# Designing a nanobody against 4a-hydroxytetrahydrobiopterin dehydratase

The target is a bacterial 4a-hydroxytetrahydrobiopterin dehydratase.

Target sequence: MAENGDVVPAGWEPGKGSLVSISKQYTFDRYGVTRDFLDRVADLSEADGYHPNISFGTTYVNITIDARDGEAIGEADRAFALEVDRLAGEVTS

Starting nanobody, numbered sequentially along the chain: QVQLVESGGGLVQAGGSLRLSCAASGFTVESENMYWYRQAPGKEREWVAAILKGSGPTRYADSVKGRFTISRDNAKNTVYLQMNSLKPEDTAVYYCNVLLLNADGTPDDYWGQGTQVTVSA

The predicted pose of the binder on its target:
């Protein structure tokens, strides 16, 4: 049963064929910014105890967050996504 | 009820120091990532510093690195921002921030009312 409000944060997309993951692509002007973003995501993951699936190139990063309960994106998954969005803002400001 | 109360702002000459405090209630500062932001007149609010939960690392915006130090006192449930070698461009309202899950489980940002820091040339 769907929860109140939106399960997927603004700018994130559900994974193909399932609602058990969400993903977002971030783009940056150059590798140095991409690397800084990746380093900050690593710190967040260590502090939170959760490591998303990450793919990246020189100027982009794709973050995929799998539902922690294996069934549906919950509030903790949504909180992590919002923290990642914050990190993207930090490296581009 | 979640509440963040900043204090310690004021008027200081360039090169001076101030220590800001963020007293928290309704949650435990040790268990959450805690942030300082600032907003100068006519500008977007900008990130200044972070201290990650537990024994997590600290991080700083390039403009304040080496001059500002974020810390917390878990016994007082308070986060601090020690600001040294202040410059006129540090003039802003400084805000404490935390992302928490609401009672209904949805995540939301909480902000204090802010404390004014003014650095004169």
């Amino acid at each position: 049963m769907a929860e109140n409000g939106d399960v997927v944060p603004a700018g994130w997309e559900p994974g193909k064929g399932s609602l058990v993951s969400i993903s977002k692509q971030y783009t940056f002007d150059r590798y140095g910014v991409t690397r800084d973003f990746l380093d900050r995501v690593a710190d967040l993951s260590e502090a939170d105890g959760y490591h998303p699936n990450i793919s990246f190139g020189t100027t982009y990063v794709n973050i995929t967050i799998d539902a922690r309960d294996g069934e549906a994106i919950g509030e903790a998954d949504r909180a992590f996504a919002l923290e990642v969005d914050r990190l993207a803002g930090e490296v581009t400001s | 009820q979640v509440q963040l109360v900043e204090s310690g702002g004021g008027l200081v000459q360039a090169g001076g120091s101030l220590r800001l405090s963020c007293a928290a209630s309704g949650f435990t500062v040790e268990s959450e990532n805690m942030y300082w932001y600032r907003q100068a007149p006519g500008k977007e609010r900008e990130w200044v510093a972070a201290i990650l939960k537990g024994s997590g690392p600290t991080r700083y915006a390039d403009s304040v690195k080496g001059r500002f130090t974020i810390s917390r006192d878990n016994a007082k449930n308070t986060v601090y921002l020690q600001m040294n070698s202040l410059k006129p461009e540090d003039t802003a309202v400084y805000y404490c921030n935390v992302l928490l899950l609401n009672a209904d489980g949805t995540p939301d940002d909480y902000w204090g009312q802010g404390t004014q820091v003014t650095v004169s040339a």

All structures and all gains or losses in binding described here are computed predictions, with no measurement to confirm them.

## 1. What do Leu52Gly, Lys53Arg and Gly105Ser do together?

This mutant comes out behind the starting design in the prediction, with no reliable binding pose. In the original CDR2, Leu52 rests on the target's Asp43 and Ala47, while Lys53 forms a salt bridge with its Asp48. Arginine keeps the charge, but glycine removes the leucine's packing surface, a plausible cost. Gly105, in CDR3, only grazes the target to begin with.

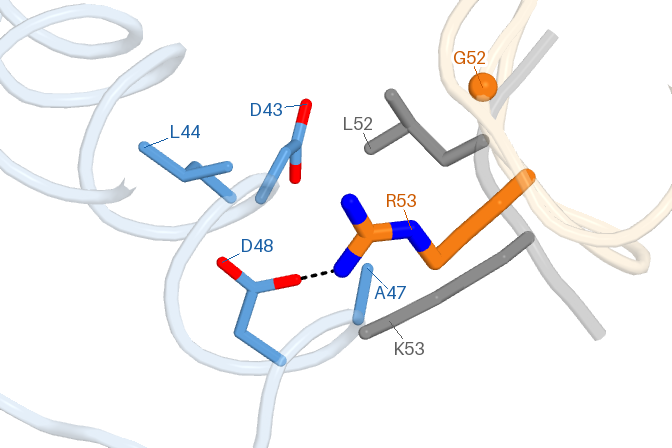
Lys53Arg and Leu52Gly near Asp43, Ala47 and Asp48, with old side chains in gray, new ones in orange and target residues in blue. These views use one predicted model apiece and draw its polar contacts as dashes; only those that persist from model to model count as bonds in the text.

## 2. How does CDR3 take Leu101Ile, Thr106Ser and Pro107Ile?

The prediction puts this mutant far ahead. Ile101 keeps the leucine's contact with the target's Glu75 and adds Ala79. Ile107 covers the target's Arg78, Ala79 and Leu82, as proline did, and also reaches Glu75. Ser106 gives up only faint contacts.

Branched hydrocarbon side chains probably suit this helix, where alanine and leucine lie beside the nonpolar stems of charged residues. The credit cannot be divided, and all three replacements pass into what is now the current lead.

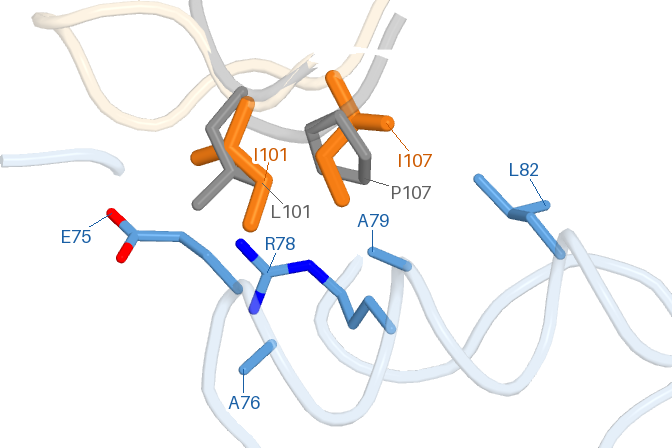
Pro107Ile and Leu101Ile beside the target's Glu75, Arg78, Ala79 and Leu82.

## 3. What about Lys53Gly, Asn97Tyr and Ile107Met?

Together they come out far behind in the prediction, and the nanobody finds no dependable pose. Glycine cannot make Lys53's salt bridge to the target's Asp48. Tyrosine is much bulkier than Asn97, which hydrogen-bonds to the target's Arg86, and methionine swaps Ile107's branched shape for a flexible chain. Any of these could be responsible.

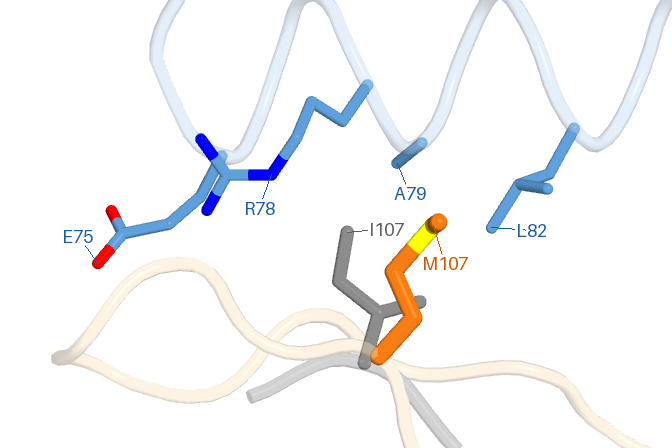
Ile107Met, overlaid on the earlier design's pose, by the target's Glu75, Arg78, Ala79 and Leu82.

## 4. Can lysine stand in for Arg59?

Arg59Lys alone lands far behind the current lead in the prediction, without a credible pose. In the lead, this CDR2 arginine lies against the target's Arg40 despite their like charges. Lysine retains the possible repulsion and may pack less well there, though the contacts do not explain so large a drop.

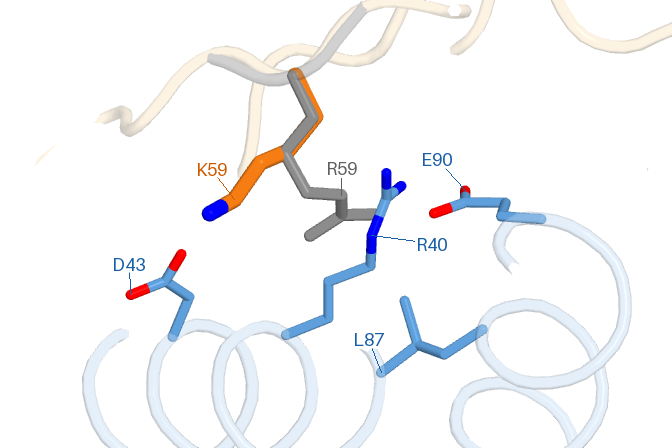
Arg59Lys, overlaid on the earlier design's pose, near the target's Arg40, Asp43 and Glu90.

## 5. What does an aromatic ring do at position 33?

Asn33Phe comes out far behind in the prediction, and its placement on the target is uncertain. The CDR1 asparagine hydrogen-bonds to the target's Glu83 in the current lead. Phenylalanine cannot, and it may crowd that carboxylate with a large nonpolar ring.

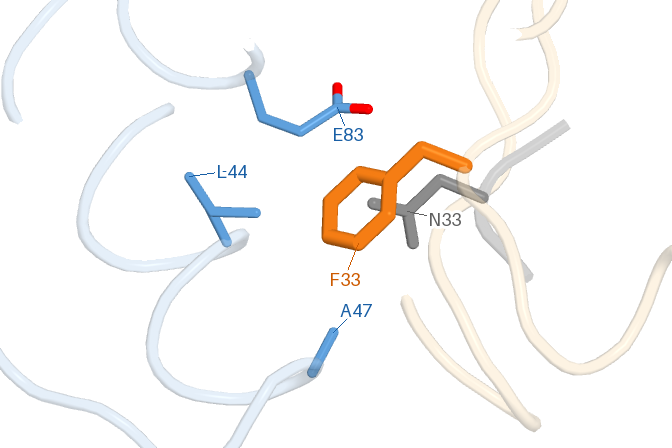
Asn33Phe near the target's Leu44, Ala47 and Glu83.

## 6. How does tyrosine fare in place of Gly105?

With Gly105Tyr, the mutant falls far behind in the prediction and has no convincing pose. The glycine just brushes the target's Glu75 and Arg78, so little direct contact is at stake. A rigid ring may be awkward for this stretch of CDR3, but the contacts leave the cause open.

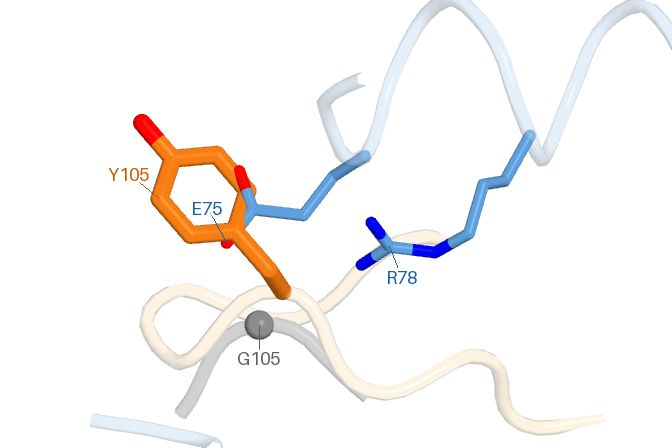
Gly105Tyr, overlaid on the earlier design's pose, beside the target's Glu75 and Arg78.

## 7. What follows from Ser55Gly, Ile107Pro and Asp109Glu?

The trio comes out far behind in the prediction, again lacking a trustworthy pose. Ser55 has no lasting contact with the target, so the CDR3 replacements are the likelier causes. Proline takes away the isoleucine lying across the target's helix, and glutamate lengthens the side chain that forms a salt bridge with its Arg86.

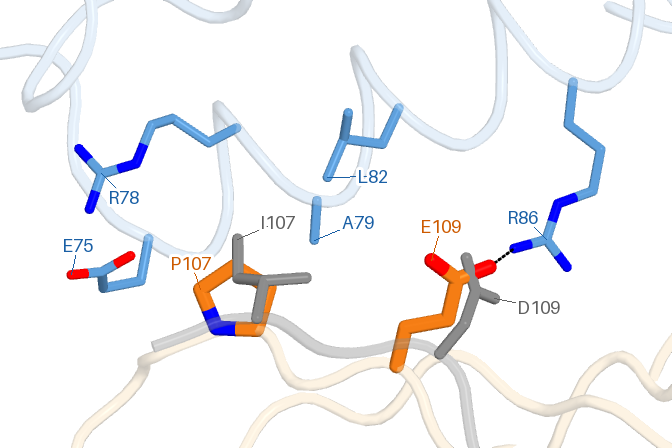
Ile107Pro and Asp109Glu by the target's Glu75, Arg78, Ala79, Leu82 and Arg86.

## 8. What does a positive charge do at position 57?

Pro57Lys comes out ahead in the prediction. The CDR2 proline simply packs against the target's Asp43, whereas lysine keeps that contact and adds a salt bridge. The new charge pair seems to outweigh losses elsewhere: the nanobody's Asn33 lets go of the target's Glu83, and framework Trp47 loses its packing on Arg40 and its hydrogen bond to Glu90. Lys57 joins the current lead.

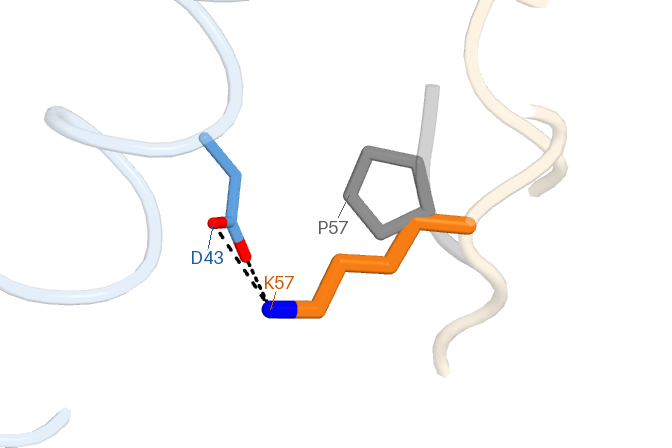
Pro57Lys next to the target's Asp43.

## 9. Does position 107 accept a polar side chain?

Ile107Asn ends up far behind in the prediction, with no well-defined pose. In the current lead, the isoleucine packs against the target's Glu75, Arg78 and Ala79. Asparagine is similar in size but polar, which suggests that this spot depends on nonpolar packing. As a lone replacement, it gives the most direct evidence that Ile107 matters.

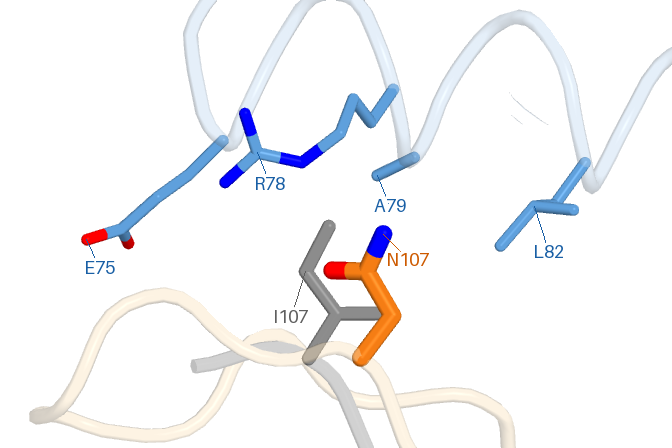
Ile107Asn facing the target's Glu75, Arg78, Ala79 and Leu82.

## 10. How do Leu52Arg, Ser106Leu and Ile107Val combine?

In the prediction they come out behind the current lead, despite several new contacts. Arg52 trades the leucine's packing on the target's Asp43 for a salt bridge with Glu90, and ends up near the like-charged Arg40. Leu106 packs on the target's Glu75, while Val107 makes a backbone hydrogen bond to that residue and covers Arg78, Ala79 and Leu82.

Elsewhere, the nanobody's Arg59 switches its salt bridge from Glu90 to Asp43, and its Asn33 regains Glu83, but framework Tyr37 loses its hydrogen bond to the target's Arg86. That loss and the added repulsion may outweigh the gains.

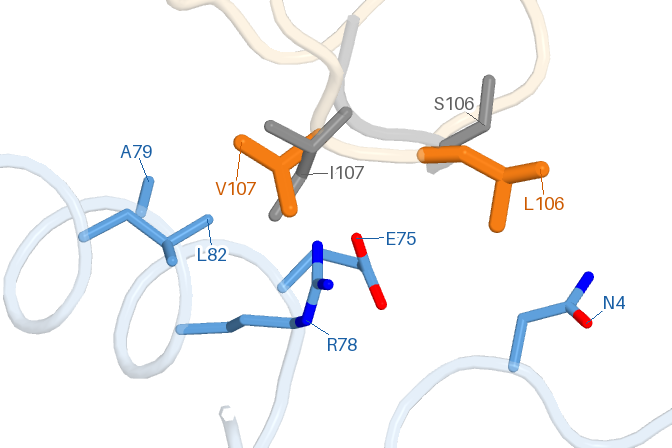
Ile107Val and Ser106Leu near the target's Glu75, Arg78, Ala79 and Leu82.

## 11. What happens with Ser55Gly, Arg59His and Gly105Arg?

This combination comes out ahead in the prediction. His59 gives up the arginine's salt bridge with the target's Glu90, but still packs on Arg40 and now both packs on and hydrogen-bonds to Asp43. Being mostly neutral, histidine probably eases the repulsion from Arg40.

Arg105 packs against the target's Glu75, which glycine only skimmed, so size alone is unlikely to explain the earlier tyrosine result. Gly55, like the serine, has no steady contact, and the nanobody's Trp47 recovers its hydrogen bond to Glu90. All three replacements enter the current lead, their individual shares unknown.

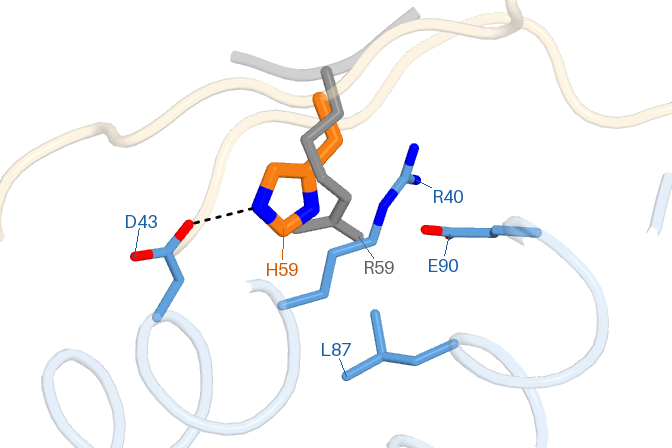
Arg59His among the target's Arg40, Asp43, Leu87 and Glu90.

## 12. How does CDR2 respond to Leu52Phe, Lys53Arg and His59Asn?

The mutant comes out far behind in the prediction. Phe52 adds the target's Leu44 to the leucine's contacts. Arg53 keeps the salt bridge to the target's Asp48 and adds hydrogen bonds to the backbone of Ala47 and Asp48, while the nanobody's Leu99 picks up Ala79.

Asn59 still hydrogen-bonds to the target's Asp43 but loses histidine's packing there and on Arg40. That may contribute, though the contacts otherwise look richer and hardly account for the drop.

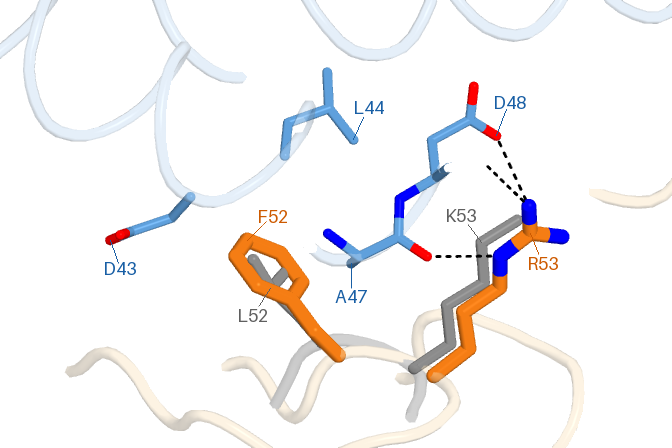
Lys53Arg and Leu52Phe beside the target's Asp43, Leu44, Ala47 and Asp48.

## 13. What if His59Arg, Arg105Gly and Ile107Pro restore three starting residues?

The reversions leave the mutant far behind in the prediction. Arg59 brings positive charge back beside the target's Arg40 and lacks histidine's hydrogen bond to Asp43. Gly105 scarcely reaches the target's Glu75, and Pro107 holds on to Leu82 alone. The nanobody's Leu99 gains contact with Ala79, apparently too little to offset thinner packing in both loops.

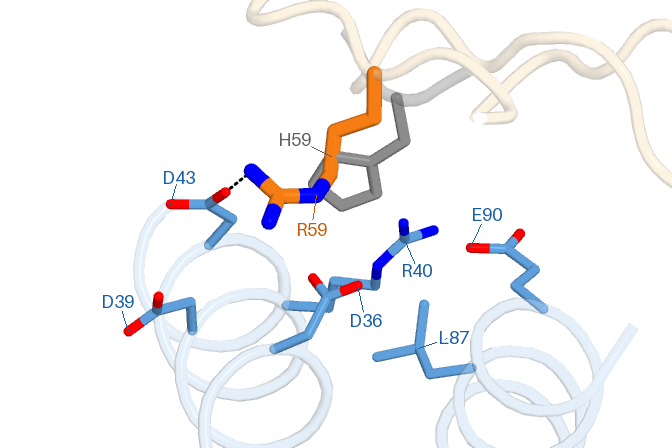
His59Arg near the target's Asp39, Arg40, Asp43 and Glu90.

## 14. What does Ser31Asn change?

Ser31Asn comes out about level with the current lead in the prediction. Neither side chain at this CDR1 position makes a sustained contact with the target, so exchanging one small polar residue for another probably matters little. The lead keeps its serine.

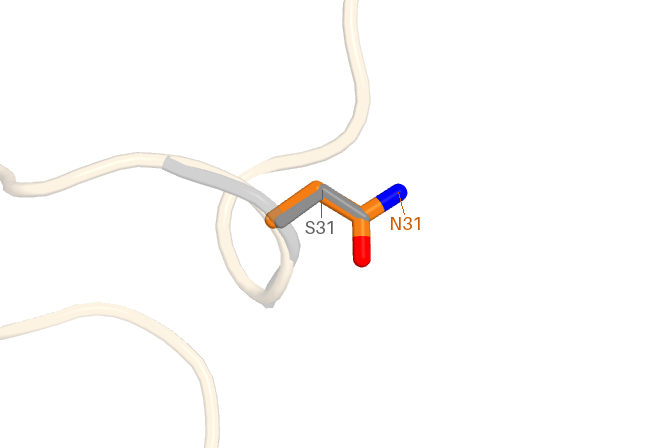
Ser31Asn, with no target residue close enough to be drawn.

## 15. Where do Asn33Asp, Tyr35His and Ile101Phe leave the design?

They put it far behind in the prediction, with no secure pose. Asn33 only lightly touches the target's Leu44 and Glu83 in the current lead, but aspartate would set a negative charge near that glutamate. Histidine may be too short to reproduce Tyr35's hydrogen bond to Glu83 and its packing on the target's Arg86. Phenylalanine adds bulk where Ile101 meets the target's Glu75 and Ala79. These possibilities cannot be separated here.

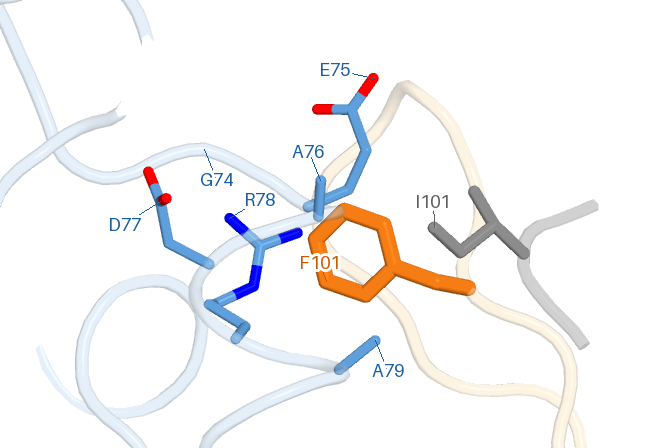
Ile101Phe, overlaid on the earlier design's pose, near the target's Glu75, Ala76 and Ala79.

## 16. How do His59Arg and Ile107Pro fare alongside Asp109Glu?

This mutant comes out far behind in the prediction. Glu109 preserves the salt bridge to the target's Arg86. Arg59 pairs with the target's Glu90, but sits near Arg40 and loses Asp43. Pro107 covers the target's Arg78, Ala79 and Leu82 while missing Glu75, which the nanobody's Arg105 also releases.

Framework Tyr37 and Trp47 lose their hydrogen bonds to Arg86 and Glu90, respectively. The interface seems to loosen in several places, even with salt bridges present.

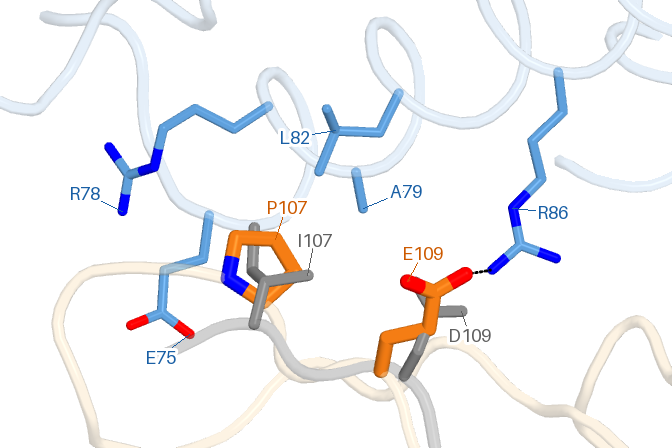
Ile107Pro and Asp109Glu alongside the target's Glu75, Arg78, Ala79, Leu82 and Arg86.

## 17. What comes of Lys57His, His59Tyr and Arg105Thr?

The prediction places this mutant far behind the current lead. His57 still touches the target's Asp43 but forms no salt bridge. Tyr59 reproduces histidine's contacts with the target's Arg40 and Asp43, and Thr105 still packs on its Glu75.

The nanobody's Asn33 regains its hydrogen bond to Glu83, but its Tyr37 loses Arg86 and its Leu52 loses Ala47. Removing two positive charges from an acid-rich interface is a plausible cause, consistent with the earlier gain from Lys57 alone.

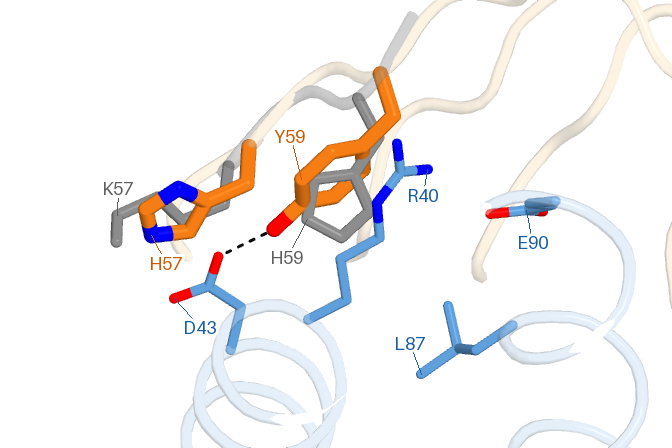
His59Tyr and Lys57His near the target's Arg40, Asp43 and Glu90.

## What does this target want from a binder?

The best design overall is mutant 11, which comes out far ahead of the start in the prediction and has a confidently modelled interface. It carries Ser55Gly, Pro57Lys, Arg59His, Leu101Ile, Gly105Arg, Thr106Ser and Pro107Ile.

Final sequence: QVQLVESGGGLVQAGGSLRLSCAASGFTVESENMYWYRQAPGKEREWVAAILKGGGKTHYADSVKGRFTISRDNAKNTVYLQMNSLKPEDTAVYYCNVLLINADRSIDDYWGQGTQVTVSA

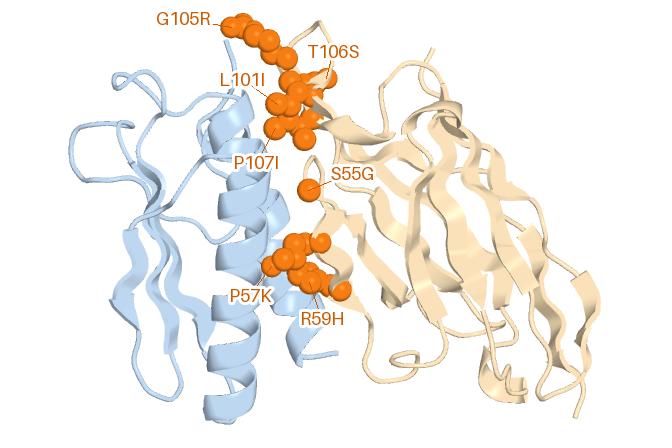
The whole final complex, with the target in pale blue, the nanobody in pale orange and side chains that differ from the start as orange spheres.

Along the target's helix from Arg40 to Asp48, the predictions favor lysines at nanobody positions 53 and 57, paired with Asp48 and Asp43. They also favor Leu52 against Ala47, and a mostly neutral histidine at 59 that packs on Arg40 and hydrogen-bonds to Asp43.

On the target's other helix, they favor branched nonpolar side chains from CDR3. Ile101 and above all Ile107, together with Leu99, cover the surface from Glu75 to Glu83, with the nanobody's Arg105 resting on Glu75. Polar partners complete the interface: the nanobody's Tyr35 meets Glu83, its Trp47 meets Glu90, and its Tyr37, Asn97 and Asp109 converge on Arg86.

The clearest things to avoid, each predicted to be costly on its own, are asparagine at 107, lysine at 59, phenylalanine at 33 and tyrosine at 105. Returning to proline at 107 or changing Leu52 also fares poorly, though only tested alongside other replacements. Extra contacts are no guarantee of better predicted binding, especially when the existing ones around the target's Asp43 and Arg86 give way.